Minibinder design against an archaeal DUF3303 protein

The target is a DUF3303 domain-containing protein from unclassified Candidatus Bathyarchaeota, possibly just one domain of it.

Target sequence: MKFIAFLECSSEDMDDFIEVWQRRTKAGHTVKTLFPPHTMANAPKGYSGFTIFETDNVEDVMHYVTEYGQVASVQVFPIWESKKGAELYQKLRLPMKKGTR

Starting 92-residue binder: GLADKVGDDYESLMNFAKKNPELFSEEMIEKAAKDPELRKDYLEFANRVEEVGMELKREYRGTEKGKELKKLLGIARYARAMANVRAGLRLQ

Modelled complex:
Amino acid sequence: MKFIAFLECSSEDMDDFIEVWQRRTKAGHTVKTLFPPHTMANAPKGYSGFTIFETDNVEDVMHYVTEYGQVASVQVFPIWESKKGAELYQKLRLPMKKGTR
Amino acid sequence: GLADKVGDDYESLMNFAKKNPELFSEEMIEKAAKDPELRKDYLEFANRVEEVGMELKREYRGTEKGKELKKLLGIARYARAMANVRAGLRLQ
Repeated sequence: MKFIAFLECSSEDMDDFIEVWQRRTKAGHTVKTLFPPHTMANAPKGYSGFTIFETDNVEDVMHYVTEYGQVASVQVFPIWESKKGAELYQKLRLPMKKGTR
Repeated sequence: GLADKVGDDYESLMNFAKKNPELFSEEMIEKAAKDPELRKDYLEFANRVEEVGMELKREYRGTEKGKELKKLLGIARYARAMANVRAGLRLQ
């Protein structure tokens, strides 16, 4: 399954955040990076960024959240292509056209 | 809801967490993953814990209380993230 992860930290936590990032990079991890970490170019303070990765092992996500959650606000969402999302929505919401005016 | 029970000072926040350890359990996270209405309330709760915890952590920086707040923040961030992740995995 594919995931998008958002990380945010304040300027005062940046050194701890960078240390976690460097340690995880050196150790390697089993997730497949689909989109490497990117920082918002106009972030007003600290770090605000995201990455997209793929794994079939929920423990990879548990480890990701546990390690970064010590030093940053972390949010992770499962994602799929918008075409798949649209197809699933149409299948699940067939009665929805009945309620739309 | 649960967010309304989160106090805004150190003693209120930490005593609430100590009295209600099951709110951060894997079982609770799984319940929130299964039930969209519970999940909405649970995510608001975790967001409130992080909001208050971050403010207090800044206040108690460099102290033992600051270290305890850092631990609680990690737990709340984990609960929030994993409720969303597991909810998504159930849609496969």

The site combines a helix running through target Val58, Glu59, Met62, Val65 and Thr66 with strand residues including Met1, Ser73, Val76, Phe77 and Pro78. Acidic Glu12, Asp13 and Asp16 lie at one edge. All structures and binding outcomes here were computed, not measured. Edited residues are always the binder's, and the partners they touch are the target's.

1. Lys57→Gly + Tyr78→Ile + Gly88→Ile. Lys57 had formed a salt bridge with Asp13, Tyr78 lay against Met62 and Val65, and Gly88 grazed Met1 and Pro78. Relative to the starting design, the edits greatly weakened the predicted association. No reliable pose emerged, and no single edit could be blamed.

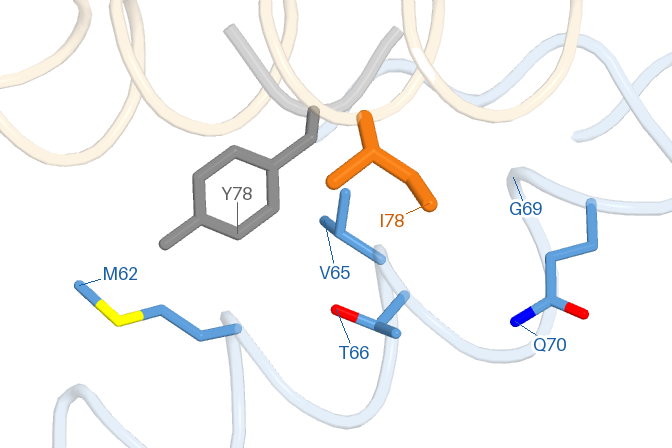
Tyr78→Ile near target Met62, Val65 and Thr66, with the old side chain gray, the new one orange and target residues blue. Each close-up shows one of several predicted models, with close polar atoms joined by dashes; the description keeps to bonds found in a majority of the models.

2. Glu50→Lys. The glutamate, on helix 3, had hydrogen-bonded to Ser73. Introducing lysine was predicted to lower binding sharply. The model found no convincing placement, leaving it unclear why this charge reversal cost so much.

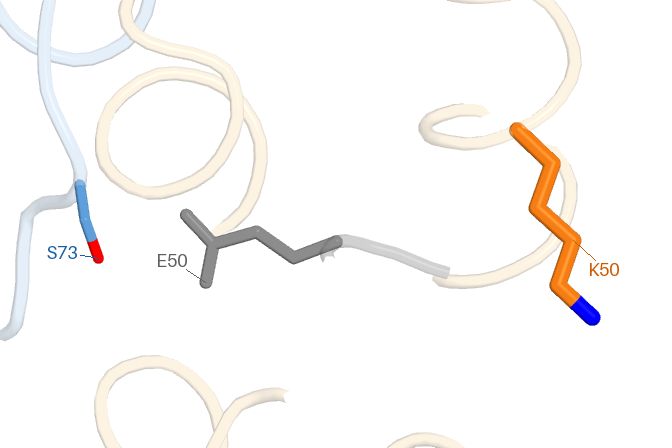
Glu50→Lys near target Ser73, with the variant laid onto the earlier pose.

3. Arg86→Phe. The arginine, on helix 4, had only brushed Met62. Against the working design, the predicted advantage went to the variant, which replaced it. Phe86 lightly touched Val58; a nonpolar ring probably suited this hydrophobic patch better than a charge.

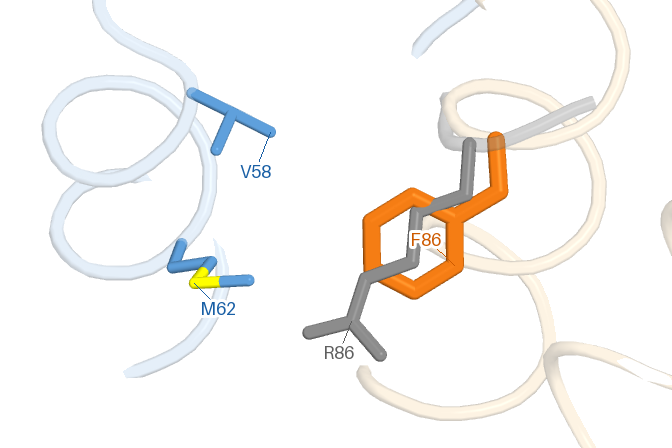
Arg86→Phe near target Val58 and Met62.

4. Leu73→Ser + Met82→Leu. Leu73 had skimmed Gly69, and Met82 rested on Met62. Evaluation suggested far poorer binding, with no dependable pose. Branched leucine may have fitted badly against Met62, or serine may have destabilized helix 4.

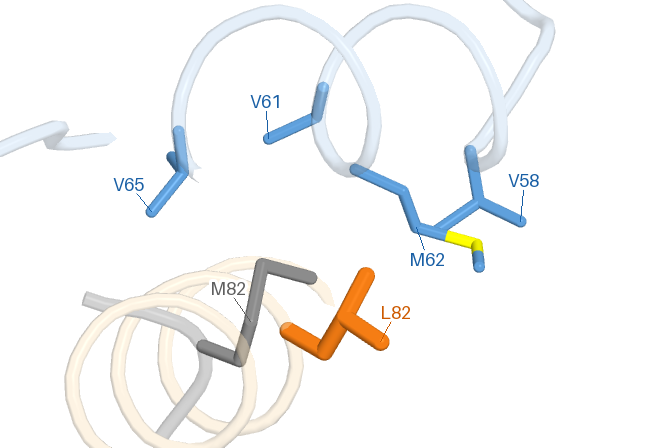
Met82→Leu near target Val58, Val61, Met62 and Val65.

5. Gly53→Ala + Tyr78→Met + Gly88→Arg. Gly53 had no steady partner, Tyr78 covered Met62 and Val65, and Gly88 scarcely reached Met1 and Pro78. Relative to the working design, the edits strengthened the predicted association and were all kept. Met78 extended its packing to Thr66, Arg88 lay on Phe77 and Pro78, and Ala53 stayed off the target. Broader packing or helix stabilization from replacing glycines could have helped. Binder Glu26 now met Met62, close to like-charged Glu59. Binder Glu50 and Arg80 lost their hydrogen bonds to the target strand, so those appeared dispensable.

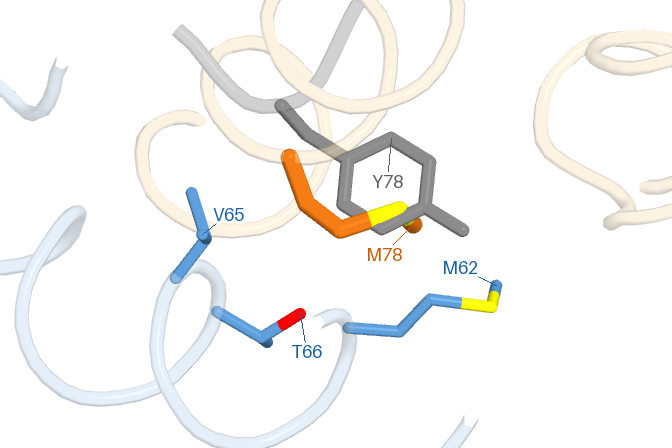
Tyr78→Met near target Met62, Val65 and Thr66.

6. Arg61→Glu. This loop arginine had made salt bridges with Glu12 and Asp13 and a hydrogen bond to the Glu12 backbone. Introducing glutamate lowered the expected binding. Glu61 sat near Asp16, where like charges presumably repelled.

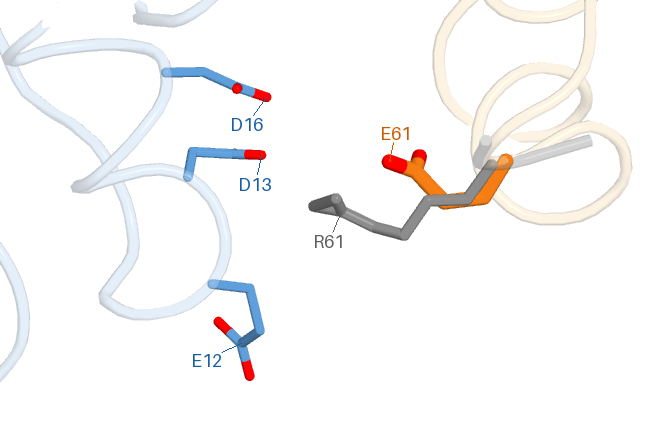
Arg61→Glu near target Glu12, Asp13 and Asp16.

7. Glu26→Phe + Phe86→Trp + Leu89→Lys. Glu26 had touched Met62 near Glu59, Phe86 had settled on Val58, and Leu89 covered Met1 and Pro78. The predicted comparison strongly favored the working design. The new rings kept Met62 and Val58, but Lys89 retained only Met1, and binder Arg77 stopped packing on Ala72. Extra bulk or a charge on a nonpolar surface may have been responsible.

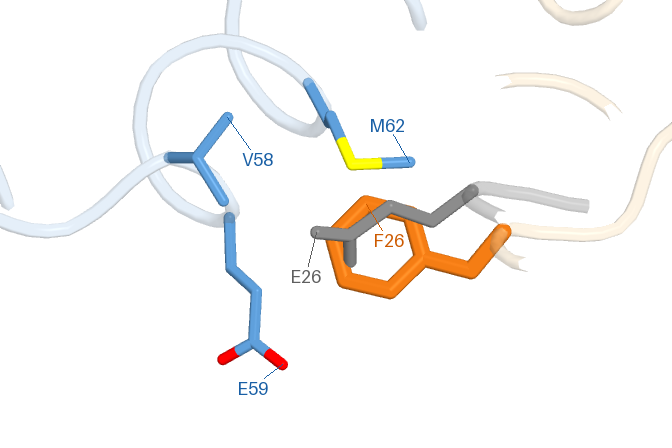
Glu26→Phe near target Val58, Glu59 and Met62.

8. Leu89→Ser. The leucine had leaned on Met1 and Pro78. Evaluation suggested essentially unchanged binding, and leucine stayed. Serine hardly reached either residue, implying that this packing near the end of helix 4 contributed little.

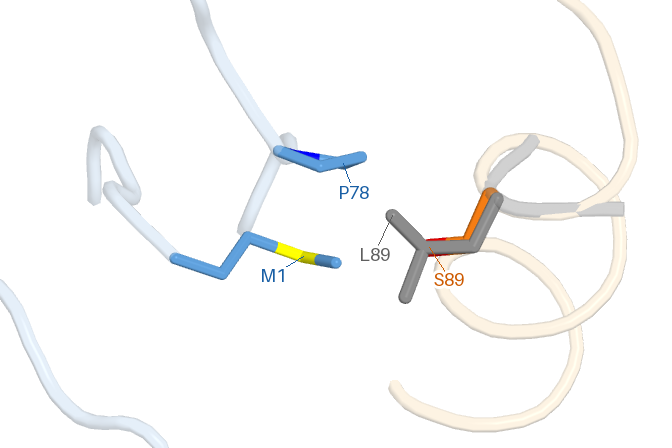
Leu89→Ser near target Met1 and Pro78.

9. Lys57→Arg + Ala81→Arg. Lys57 had paired with Asp13, and Ala81 sat against Val65. Relative to the working design, the edits severely weakened the predicted association, leaving no credible pose. Arginine at 57 preserved the charge, so crowding at 81 was the likelier, though unisolated, cause.

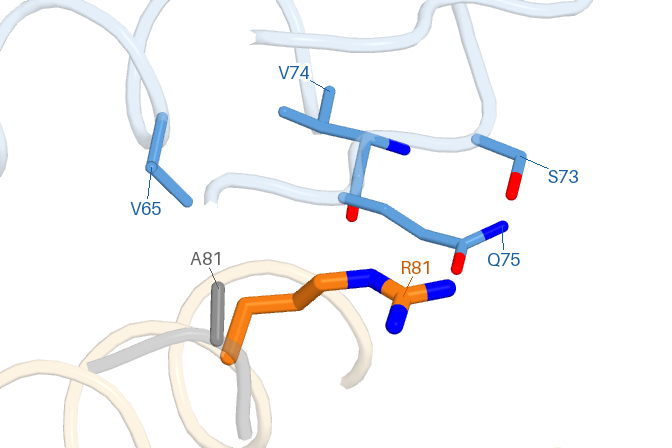
Ala81→Arg near target Val65, Ser73, Val74 and Gln75.

10. Leu91→Val. The leucine had no lasting target contact. Introducing valine was predicted to leave binding about intact, and the edit was not kept. Valine also missed the target, consistent with a position outside the interface.

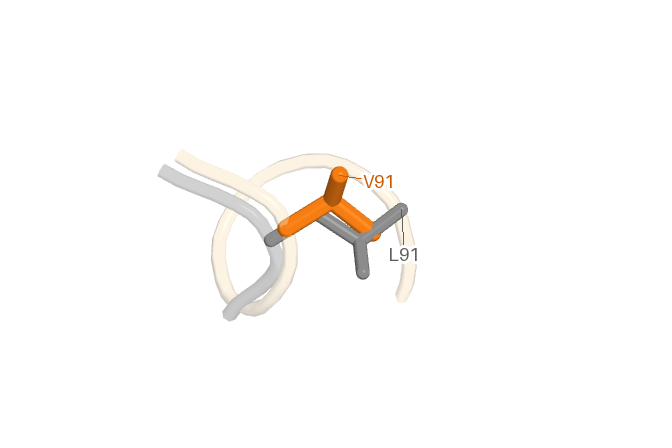
Leu91→Val, with no target residue close enough to draw.

11. Arg61→Lys + Lys70→Gln. Arg61 had engaged Glu12 and Asp13, and Lys70 formed a salt bridge with Asp16. In predicted binding it was roughly a tie, so the working design stood. Lys61 just grazed Glu12, while binder Gln70 packed against the target's own Gln70, whose backbone gained a hydrogen bond from binder Lys57. Either the lost salt bridges mattered little or the new contacts compensated.

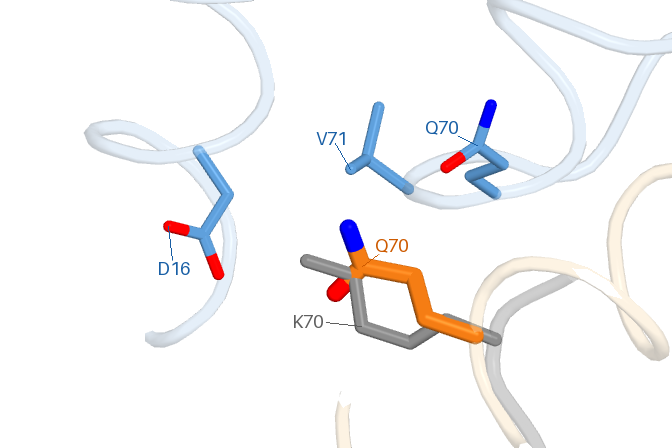
Binder Lys70→Gln near target Asp16, Gln70 and Val71.

12. Val85→Ile + Leu89→Tyr. Val85 had rested on Val76, and Leu89 on Met1 and Pro78. Evaluation suggested much the same binding, and neither edit was retained. Ile85 added Pro78, but Tyr89 and binder Arg88 both left it, and binder Arg77 no longer packed on Ala72. The packing seemed merely redistributed.

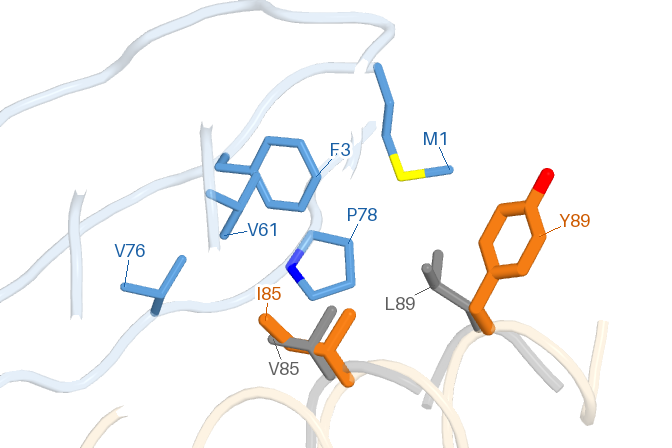
Val85→Ile + Leu89→Tyr near target Met1, Phe3, Val76 and Pro78.

13. Leu73→Val + Arg88→Val. Leu73 had brushed Gly69 and Gln70, while Arg88 lay across Phe77 and Pro78. Relative to the working design, the predicted association was much weaker, without a trustworthy pose. Valine is short and a poor helix former, which could have hurt at either position.

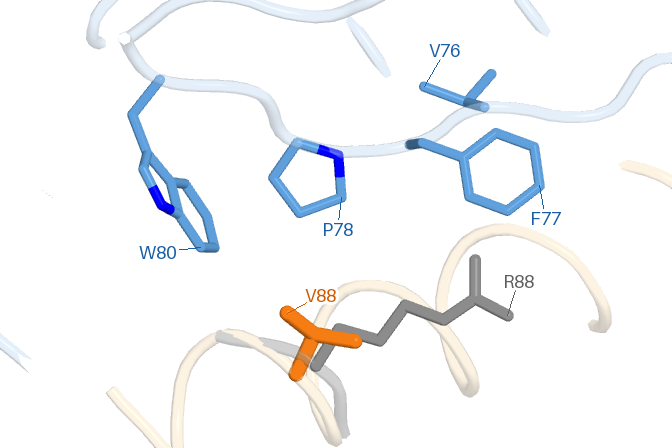
Arg88→Val near target Phe77 and Pro78, with the variant laid onto the earlier pose.

14. Arg77→Tyr. The arginine had hydrogen-bonded to the backbone of Gly69 and Ala72 and packed against both, as well as Ser73. Introducing tyrosine was predicted to cut binding drastically. No settled pose remained, probably because tyrosine could not reproduce the guanidinium group's bonds to backbone carbonyls.

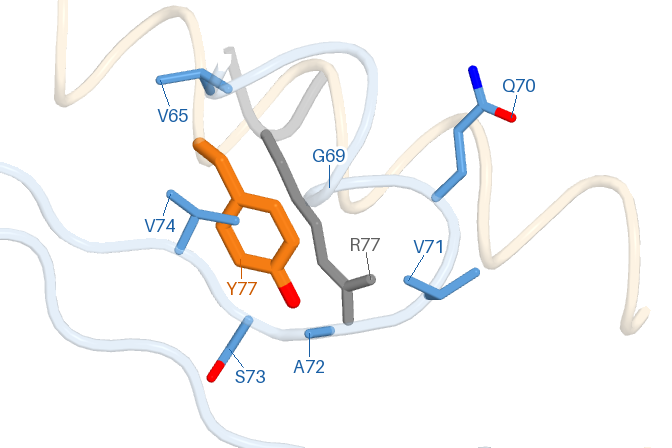
Arg77→Tyr near target Gly69, Ala72 and Ser73.

15. Lys70→Leu + Gly74→Ser + Arg77→Leu. Lys70 had paired with Asp16, Gly74 lay close to Val65, Thr66, Gly69 and Gln70, and Arg77 held the Gly69 and Ala72 backbone. The working design had a large predicted advantage, and the variant could not be placed reliably. Losing Arg77 might have sufficed, given variant 14, though serine at 74 may also have crowded the target helix.

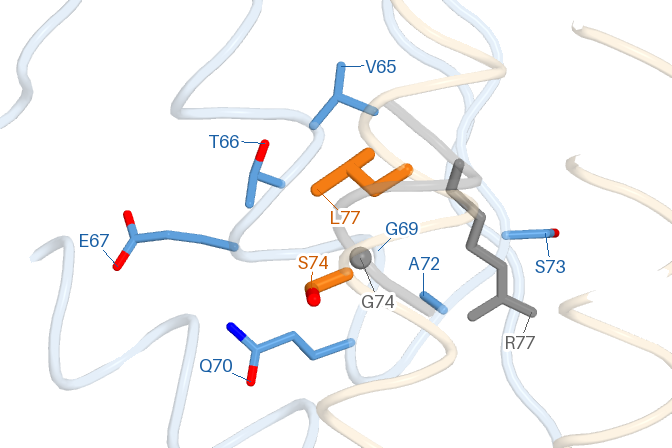
Arg77→Leu + Gly74→Ser near target Val65, Gly69 and Ala72, with the variant laid onto the earlier pose.

16. Arg61→Asn + Leu73→Arg. Arg61 had bridged to Glu12 and Asp13, and Leu73 had skimmed Gly69 and Gln70. Evaluation suggested much poorer binding. The pose shifted: Asn61 had no steady partner, Arg73 took over Glu12 and Asp13, and binder Arg77 also paired with Asp13. Binder Glu26 left Met62, and Lys57 lost its salt bridge. The acidic edge may have drawn the binder out of a better fit.

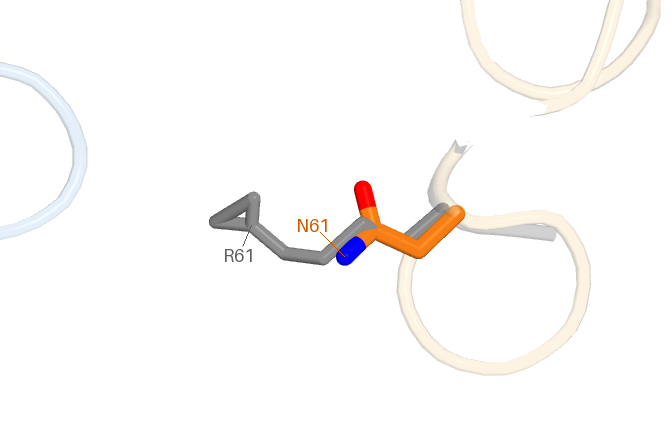
Arg61→Asn, with the old binder laid onto the new pose and no target residue close enough to draw.

17. Met78→Phe. The methionine had spanned Met62, Val65 and Thr66. Relative to the working design, the edit greatly weakened the predicted association. Phe78 missed Thr66, as the original tyrosine had, and binder Arg61 lost its bonds to Glu12. A flexible chain probably followed this helical surface better than a rigid ring.

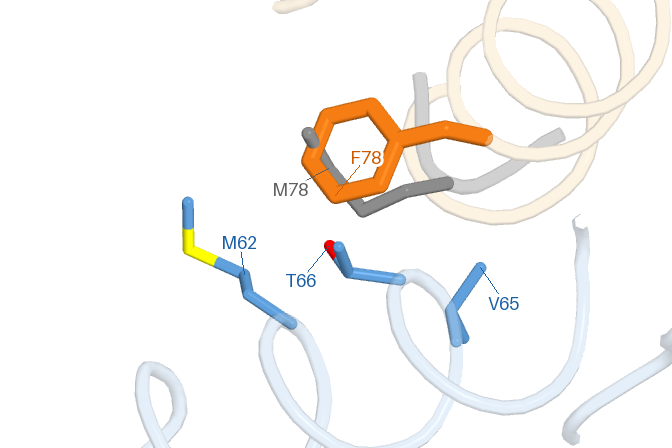
Met78→Phe near target Met62, Val65 and Thr66.

18. Glu26→Lys + Arg61→Lys. Glu26, on helix 2, had touched Met62 beside Glu59, and Arg61 had paired with Glu12 and Asp13. Introducing both lysines raised the predicted binding, and this became the working design. Lys26 formed a salt bridge with Glu59 and packed along Val58, Glu59 and Met62. Lys61 had no steady contact, and binder Lys57 lost Asp13. Turning repulsion into attraction at 26 was the plausible explanation, although that edit was never tested alone.

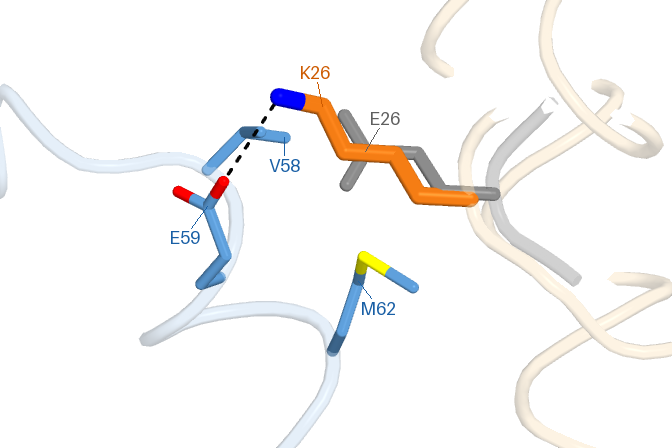
Glu26→Lys near target Val58, Glu59 and Met62.

19. Phe86→Met + Arg88→Tyr. Phe86 had lain on Val58, and Arg88 on Phe77 and Pro78. The predicted comparison was about even, so the working design stayed. Both replacements kept those partners, suggesting that packing mattered more than the exact side chain. Binder Lys57 regained Asp13, while Lys26 left Val58.

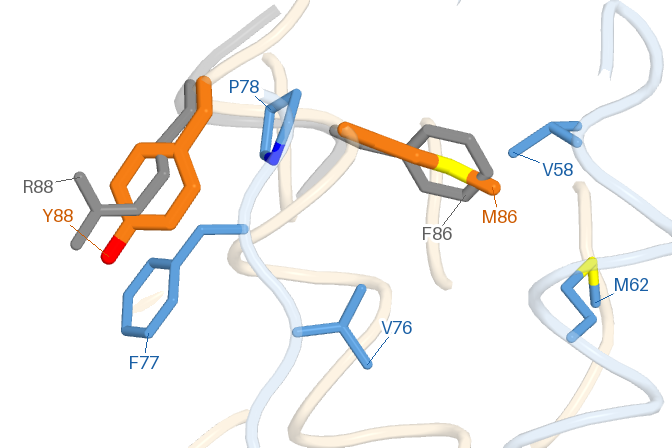
Arg88→Tyr + Phe86→Met near target Val58, Phe77 and Pro78.

The best design was variant 18, carrying Glu26→Lys + Gly53→Ala + Arg61→Lys + Tyr78→Met + Arg86→Phe + Gly88→Arg. It was predicted to bind far better than the start, with a confidently modelled interface.

Final sequence: GLADKVGDDYESLMNFAKKNPELFSKEMIEKAAKDPELRKDYLEFANRVEEVAMELKREYKGTEKGKELKKLLGIARMARAMANVFARLRLQ

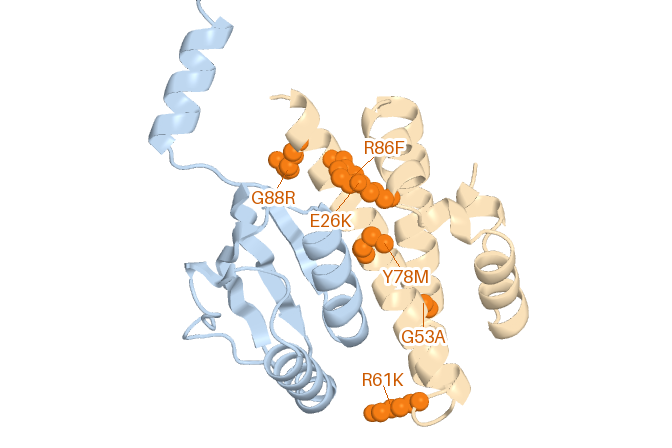
The final complex, with the target pale blue, the binder pale orange and side chains that differ from the start as orange spheres.

For this target, the predictions favor an interface carried by binder helix 4. Arg77 should bond to the backbone of target Gly69 and Ala72, and flexible Met78 should span target Met62, Val65 and Thr66. Around them, the favored designs kept small Gly74 and Ala81, along with Leu73 and Met82, though these were changed only in combinations. Position 85 suits valine or isoleucine against target Val76, 86 a hydrophobe against target Val58, and 88 a long or aromatic side chain over target Phe77 and Pro78. On helix 2, lysine at 26 complements target Glu59.

The predictions disfavor replacing Arg77, a ring at 78, lysine at 50, glutamate at 61 and, less certainly, bulk at 81. Positions 89 and 91 tolerated smaller side chains, and individual salt bridges to the target's acidic edge appeared less important than avoiding like charge there.